# Tuning a nanobody against the copper chaperone PCu(A)C

The target, PCu(A)C from Pseudomonadota: MRRLMAALLCIGFVSAPAAADEVKAGTITIADAWARATPPAAQVGGAYLILKNAGSPDKLVSASTPVAERTEFHRMSLEDGVMKMRHLPAIEVPAHGTIELKPGGTHLMLVGLKQPLKEGERFPLTLRFERSGTVELQVAVRKMGASGHGSH

The starting binder, a 126-residue nanobody: QVQLQESGGGLVQAGGSLRLSCAASGGTIYDGSMAWFRQAPGKAREFAAGIMWFFGATDYEDSVKGRFTISRDNAKNTMYLQMNSLKPEDTAVYYCAARTKFLERDPPRESDFDYWGKGTQVTVSS

Predicted structure:
């Protein structure tokens, strides 16, 4: 009379935690990288992200992506009621600071788009920092009218 | 071919307001810019206000800063010029202009624009 050795082996699939869209380069954390979708004939686009610096002052000195011929840095600001846009040679990232790239503010300009940016797609972006080095990340394409950061 | 249609001109007393509209059709202005130029009697046509379409950057001639506001509605493909605190010297024909490629010049020049409306008269009386 020995009936009870059924070892039920349950192999559970443990889902890996969803990776946040954060990427690190030295003391810099890059978060929430996104771009607006573009119409079919567009030759320019905008990309946005958050830079958090846990260390010494640094600069974002270049950016590149295979979806555009070049990437430029620009800042929009309201000056005496005029919304000015200026080219920036670099984006300063202060020690222990946070810099938000957003529509109507500082942004990456994608110049010479090779094809439309379509909502729901992702594209690679390479950033080079003066001190923290080079990092590659993915940019999420959001709807054409998207206006800010947030994971809603 | 982009076509431009102005509206909203008219007669107004000094200190009053008008809003001009310029509807664009027949092409895309997404990458480009739109602007208002004005021609006063006996004078050359001069830049008044401009807007980059995608990014929304604006520029104004010094004499209209603080009184005029340029804007656009992407859904309607329409540019606006809100003109407040109007003066007799604002009397002119106002022309809508468009460029379909990205323009980096600041301020924009008349030769930078490829497409033009027929103009709308604004008359400001004392």
């Amino acid at each position: 009379m020995r009936r009870l050795m059924a070892a039920l082996l349950c192999i559970g699939f443990v889902s890996a935690p969803a990776a946040a869209d954060e990427v690190k380069a030295g003391t810099i954390t890059i978060a929430d990288a996104w771009a607006r979708a573009t119409p079919p004939a567009a030759q320019v686009g905008g990309a946005y992200l958050i830079l958090k610096n846990a260390g010494s002052p640094d600069k974002l000195v270049s950016a590149s992506t295979p979806v555009a011929e070049r990437t430029e840095f620009h800042r929009m600001s309201l000056e005496d009621g005029v919304m000015k846009m200026r080219h920036l040679p670099a984006i300063e990232v202060p020690a222990h600071g946070t810099i938000e790239l957003k529509p109507g503010g500082t942004h990456l300009m994608l110049v010479g788009l090779k094809q439309p940016l379509k909502e729901g797609e992702r594209f690679p972006l390479t950033l080079r920092f003066e001190r923290s080095g080079t990092v590659e990340l993915q940019v999420a394409v959001r709807k054409m009218g998207a206006s800010g950061h947030g994971s809603h | 071919q982009v076509q431009l249609q102005e509206s909203g001109g008219g007669l107004v007393q000094a200190g009053g307001s008008l809003r001009l509209s310029c509807a664009a059709s027949g092409g895309t202005i997404y990458d480009g810019s739109m602007a208002w130029f004005r021609q006063a009697p006996g004078k050359a046509r001069e830049f008044a206000a401009g807007i980059m379409w995608f990014f929304g950057a604006t520029d104004y001639e010094d004499s209209v800063k603080g009184r005029f506001t340029i804007s656009r509605d992407n859904a309607k493909n329409t540019m606006y010029l809100q003109m407040n605190s109007l003066k007799p010297e604002d009397t002119a024909v106002y022309y809508c202009a468009a460029r379909t490629k990205f323009l980096e010049r600041d301020p924009p020049r008349e030769s930078d624009f490829d497409y033009w409306g027929k103009g709308t008269q604004v008359t400001v009386s004392s």

Residues are numbered sequentially along each chain, not by an antibody scheme. The binder's CDR1 meets the target's Pro39 to Val44. CDR2 pairs backbone to backbone with the target's Met83 and, along with CDR3, covers a hydrophobic patch around its Met85 and Met109. All structures and binding effects here are computed rather than measured.

## 1. Positions 30 and 58

With phenylalanine in place of Tyr30 and methionine in place of Thr58, is the nanobody predicted to bind more strongly or more weakly? More strongly, so this mutant becomes the current lead.

Phe30 rests on the target's Pro39 and Ala42, as tyrosine does. Met58 keeps the backbone pairing with the target's Met83 but loses threonine's additional hydrogen bond. Elsewhere, the binder's Phe54 reaches the target's Arg36, and its Asp106 forms a salt bridge with the target's Arg86. This mutant cannot separate the two mutations.

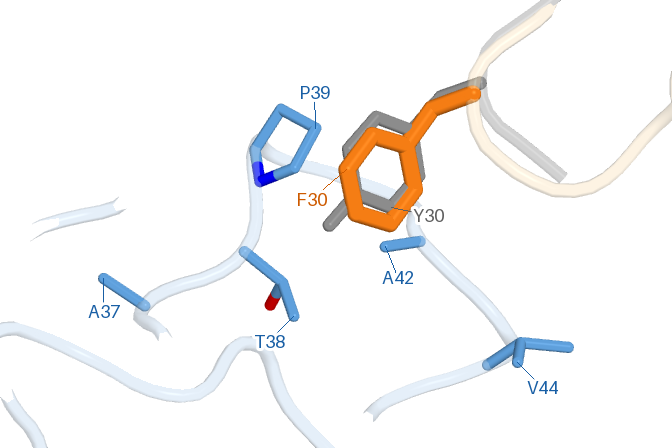
Phenylalanine (orange) in place of Tyr30 (gray), with the target's Pro39 and Ala42 among the blue residues. Dashes in these pictures mark polar contacts in a single prediction; a bond that most other predictions lack is treated as absent in the text.

## 2. Positions 56 and 106

Would you expect valine in place of Gly56 and arginine in place of Asp106 to loosen the binder's hold? Yes, the predicted hold is much looser.

Val56, like glycine, only grazes the target. Arg106 gives up aspartate's salt bridges to the target's Lys84 and Arg86, and the binder's Glu104 loses a hydrogen bond to the target's His74. A positive charge plausibly suits these basic neighbors poorly, though valine may share the blame.

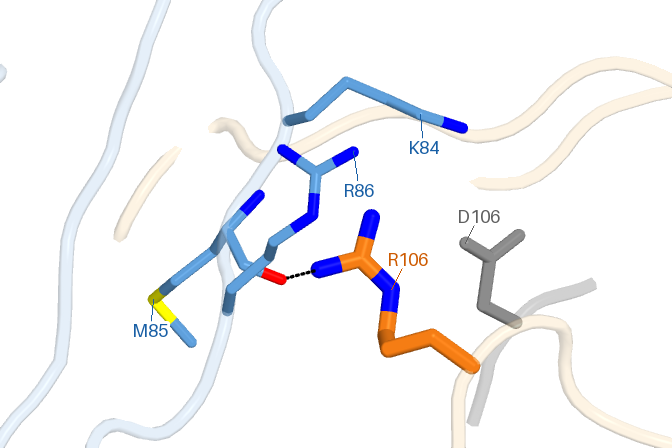
Arginine in place of Asp106, with the target's Lys84, Met85 and Arg86.

## 3. Positions 104 and 106

Is predicted binding preserved, improved or reduced with tyrosine in place of both Glu104 and Asp106? Greatly reduced.

These acidic residues supply the current lead's links to the target's His74, Lys84 and Arg86, and tyrosine cannot form salt bridges. The mutant cannot be placed reliably on the target, so its contacts are unknown.

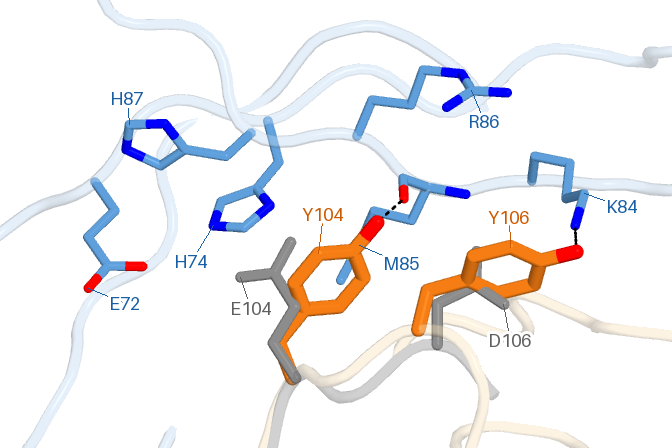
Tyrosines in place of Glu104 and Asp106, with the target's His74, Lys84 and Arg86.

## 4. Positions 102 and 104

Do leucine in place of Phe102 and phenylalanine in place of Glu104 reduce the predicted affinity? Yes, they do.

The smaller Leu102 keeps the target's Val44 but lets go of its Met85 and Met109. Phe104 takes over both methionines and lies against the target's His74 without hydrogen bonding to it. Moving the ring along CDR3 apparently fails to replace what is lost.

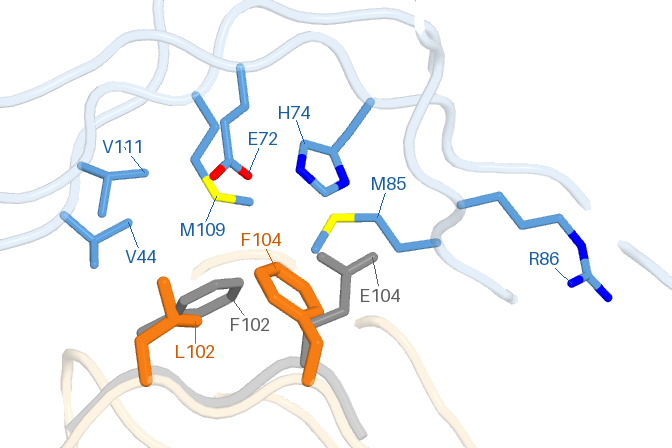
Leucine in place of Phe102 and phenylalanine in place of Glu104, with the target's Val44, His74, Met85 and Met109.

## 5. Position 30

With tyrosine back in place of Phe30, is modelled binding stronger or weaker? Neither: it is about on par, and the current lead stays.

Both rings sit on the target's Pro39 and Ala42, and tyrosine also touches its Thr38. The hydroxyl seems to matter little, which points to Met58 as the source of the first mutant's gain.

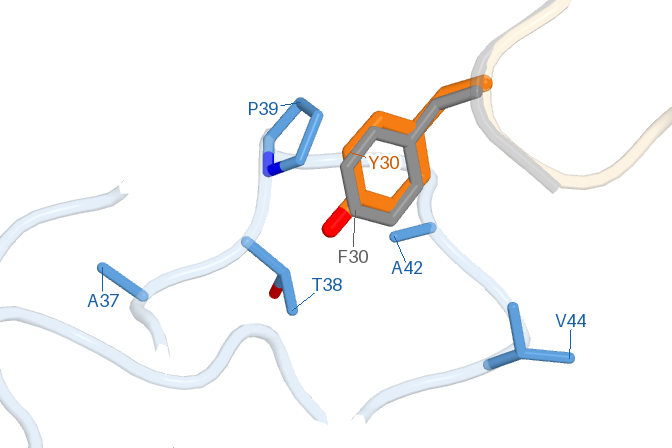
Tyrosine in place of Phe30, with the target's Thr38, Pro39 and Ala42.

## 6. Position 58

Would you expect tyrosine in place of Met58 to loosen the hold? No, it is predicted to tighten it, and this mutant is now the current lead.

The backbone pairing survives, and the ring adds packing against the target's Val82 and Met83. That nonpolar contact probably outweighs the losses nearby, where the binder's Ala57 eases off the target and its Asp59 replaces Tyr60 against the target's Val82.

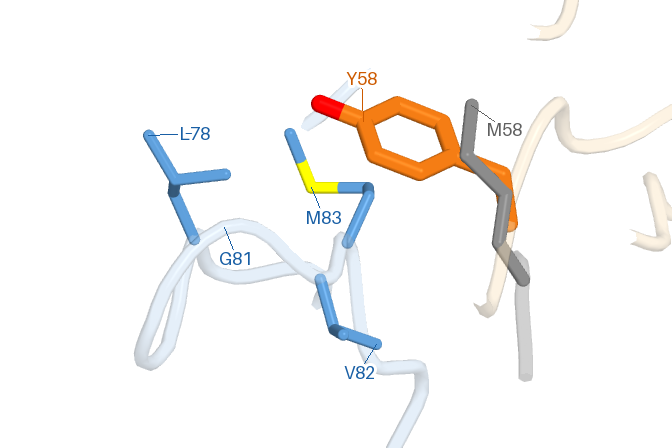
Tyrosine in place of Met58, with the target's Val82 and Met83.

## 7. Position 104

Does glycine in place of Glu104 preserve, improve or reduce predicted binding? It reduces it sharply.

Glutamate hydrogen bonds to the target's His74, while glycine makes no lasting contact. Losing that bond is a likely cause, and glycine may also make the loop more flexible.

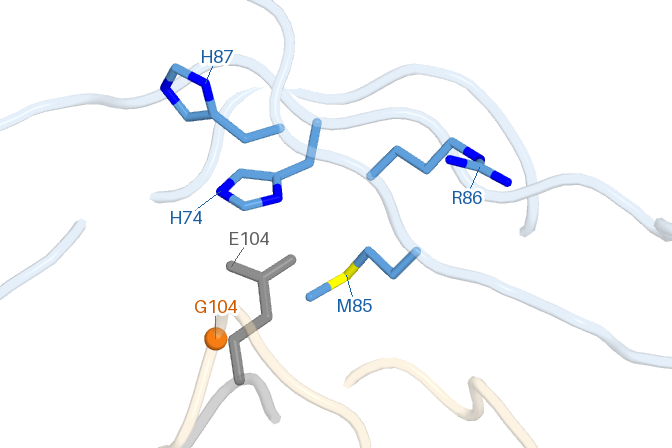
Glycine in place of Glu104, with the target's His74, Met85 and Arg86.

## 8. Positions 31 and 57

Do glutamine in place of Asp31 and tyrosine in place of Ala57 lower the computed affinity? Yes, by a wide margin.

In the current lead, Asp31 hydrogen bonds to the backbone of the target's Gln43 and Val44, while Ala57 just brushes the target's methionines. Glutamine may be too long for those bonds, or tyrosine too bulky, but the mutant yields no dependable complex to check.

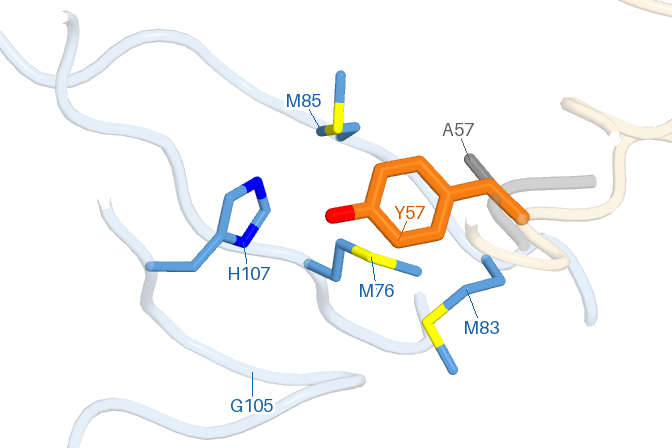
Tyrosine in place of Ala57, overlaid on the current lead's pose, with the target's Met76, Met83 and Met85.

## 9. Positions 58 and 104

Do threonine in place of Tyr58 and phenylalanine in place of Glu104 make a stronger or weaker predicted binder? A much weaker one.

Thr58 regains its additional hydrogen bond to the target's Met83 but lacks the ring's packing. Phe104 trades the hydrogen bond to the target's His74 for packing on His74 and Met85, which the binder's Phe102 no longer reaches. Either mutation could be costly.

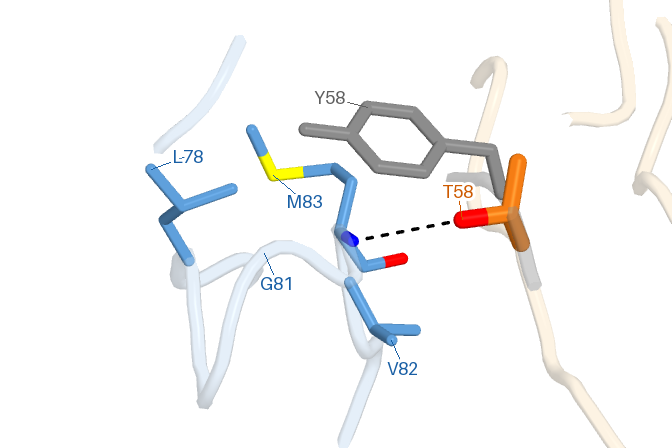
Threonine in place of Tyr58, with the target's Val82 and Met83.

## 10. Positions 52 and 59

Would you expect isoleucine in place of Met52 and asparagine in place of Asp59 to loosen the hold? Yes, it loosens in the prediction.

The shorter, branched Ile52 scarcely reaches the target's Met85, which methionine lies against. Asn59 keeps aspartate's contact with the target's Val82 but drops its charge. The two effects cannot be told apart.

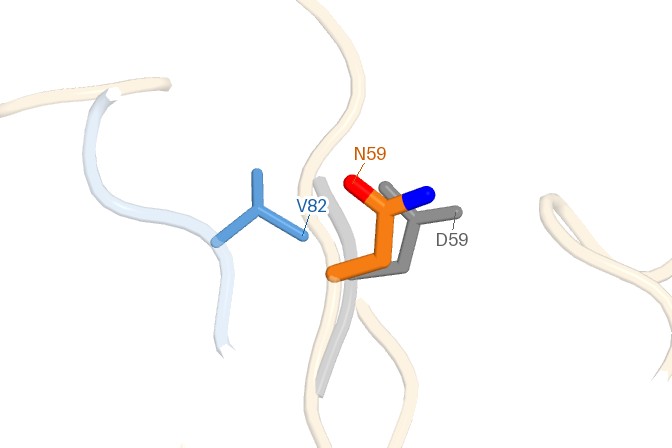
Asparagine in place of Asp59, with the target's Val82.

## 11. Position 56

Is modelled binding preserved, improved or reduced with leucine in place of Gly56? Reduced.

Leucine, like glycine, only skims the target's Met76 and Met83, and the binder shifts on the target. Since the earlier valine mutant also falls short, the loop may depend on glycine's small size or backbone freedom.

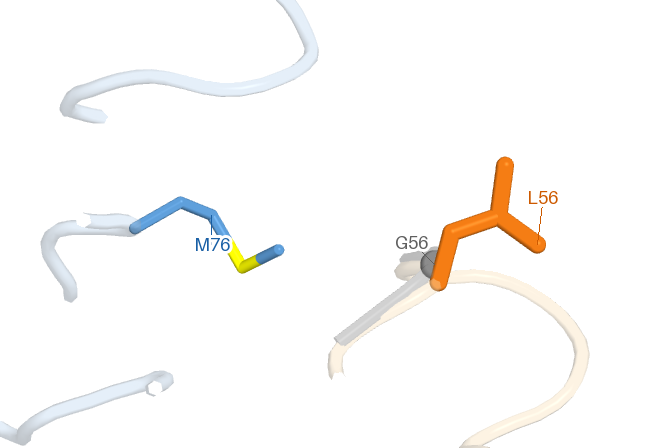
Leucine in place of Gly56, with the target's Met76.

## 12. Position 58

Does threonine in place of Tyr58, on its own, reduce the predicted affinity? Yes, greatly.

The additional hydrogen bond to the target's Met83 returns, as does the contact between the binder's Tyr60 and the target's Val82. In this background, they apparently cannot make up for the ring's packing on Val82 and Met83.

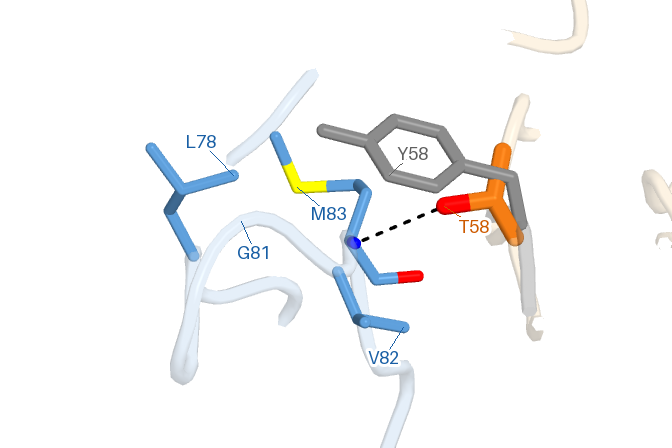
Threonine in place of Tyr58, with the target's Leu78, Val82 and Met83.

## 13. Positions 30 and 54

With histidine in place of Phe30 and leucine in place of Phe54, is predicted binding stronger or weaker? Stronger, and the mutant takes over as the current lead.

His30 keeps the ring contacts with the target's Thr38, Pro39 and Ala42 and adds a hydrogen bond to the backbone of its Val44, which phenylalanine's side chain cannot make. Leu54 leaves the target's Arg36 and Gly46 to sit on Val44 and Gly45, while the binder's Phe55 gains Val44 and Gly46. Either mutation, or both, may be responsible.

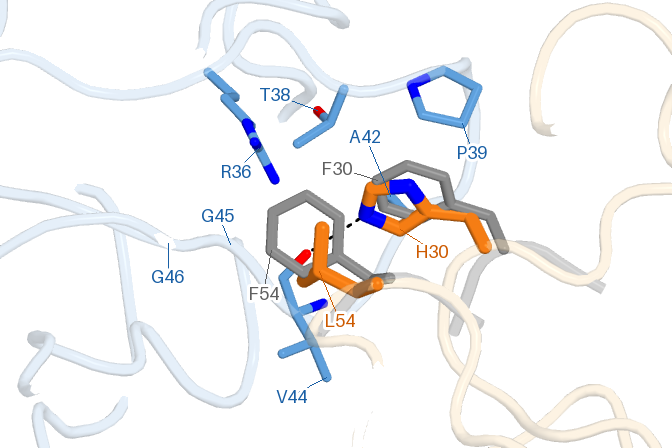
Histidine in place of Phe30 and leucine in place of Phe54, with the target's Pro39, Val44 and Gly45.

## 14. Positions 55 and 58

Would you expect leucine in place of both Phe55 and Tyr58 to loosen the hold? Yes, the computed hold is far looser.

Phe55 spans the target's Val44, Gly46, Met85, His107 and Met109, and Tyr58 covers its Val82 and Met83. Leucines may be too small to do the same, although the mutant's placement is too uncertain to tell.

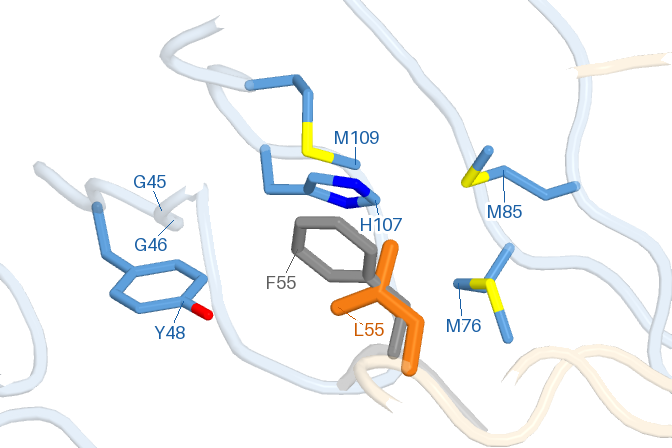
Leucine in place of Phe55, with the target's Gly46, Met85, His107 and Met109.

## 15. Positions 28 and 58

Is predicted binding preserved, improved or reduced with tryptophan in place of Thr28 and threonine in place of Tyr58? Improved, and both mutations are kept.

Thr28 hardly reaches the target's Pro39, whereas tryptophan's broad ring lies on its Pro39, Pro40 and Met144. Thr58 regains its additional hydrogen bond and here also packs against the target's Met83. Threonine is costly in an earlier background, so the new ring may be compensating, but Trp28 is never tested alone and positions 30 and 54 have also changed.

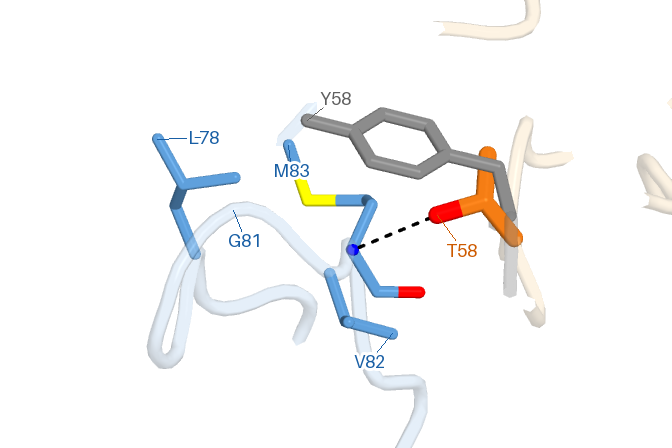
Threonine in place of Tyr58, with the target's Gly81, Val82 and Met83.

## What this target wants

The last mutant is the best overall, with a confidently modelled interface and much stronger predicted binding than the start. It carries Trp28, His30 and Leu54, with position 58 back at threonine.

Its sequence: QVQLQESGGGLVQAGGSLRLSCAASGGWIHDGSMAWFRQAPGKAREFAAGIMWLFGATDYEDSVKGRFTISRDNAKNTMYLQMNSLKPEDTAVYYCAARTKFLERDPPRESDFDYWGKGTQVTVSS

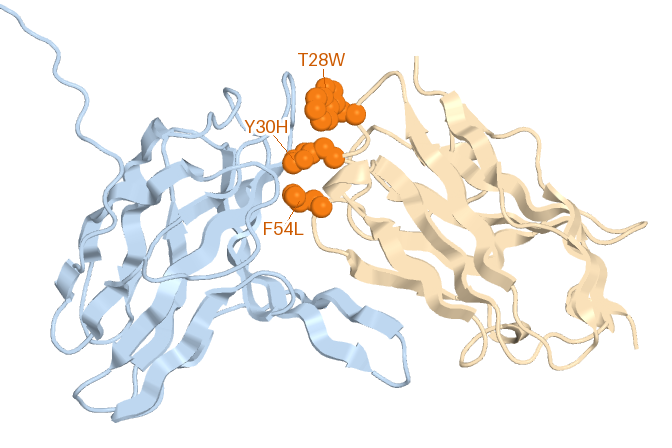
The final complex, with the target pale blue, the binder pale orange and side chains that differ from the start as orange spheres.

In the binder's CDR1, the predictions favor rings at 28 and 30 against the target's loop around Pro39, with His30 and Asp31 hydrogen bonding to target backbone. In CDR2, they favor nonpolar Met52, Leu54 and Phe55 over the target's Val44 to Gly46, Met85 and Met109. Position 58 keeps its backbone pairing with the target's Met83, and its side chain depends on context: tyrosine does best in earlier backgrounds, while threonine serves in the final one. In CDR3, the favored design keeps Phe102 on the target's Val44, along with Glu104, which ends in a salt bridge with the target's Arg70.

The predictions disfavor enlarging the binder's Gly56 or replacing its Glu104. From paired mutations only, they also caution against removing the charge of Asp31 or Asp106, adding bulk at Ala57, or shrinking Phe55 or Phe102.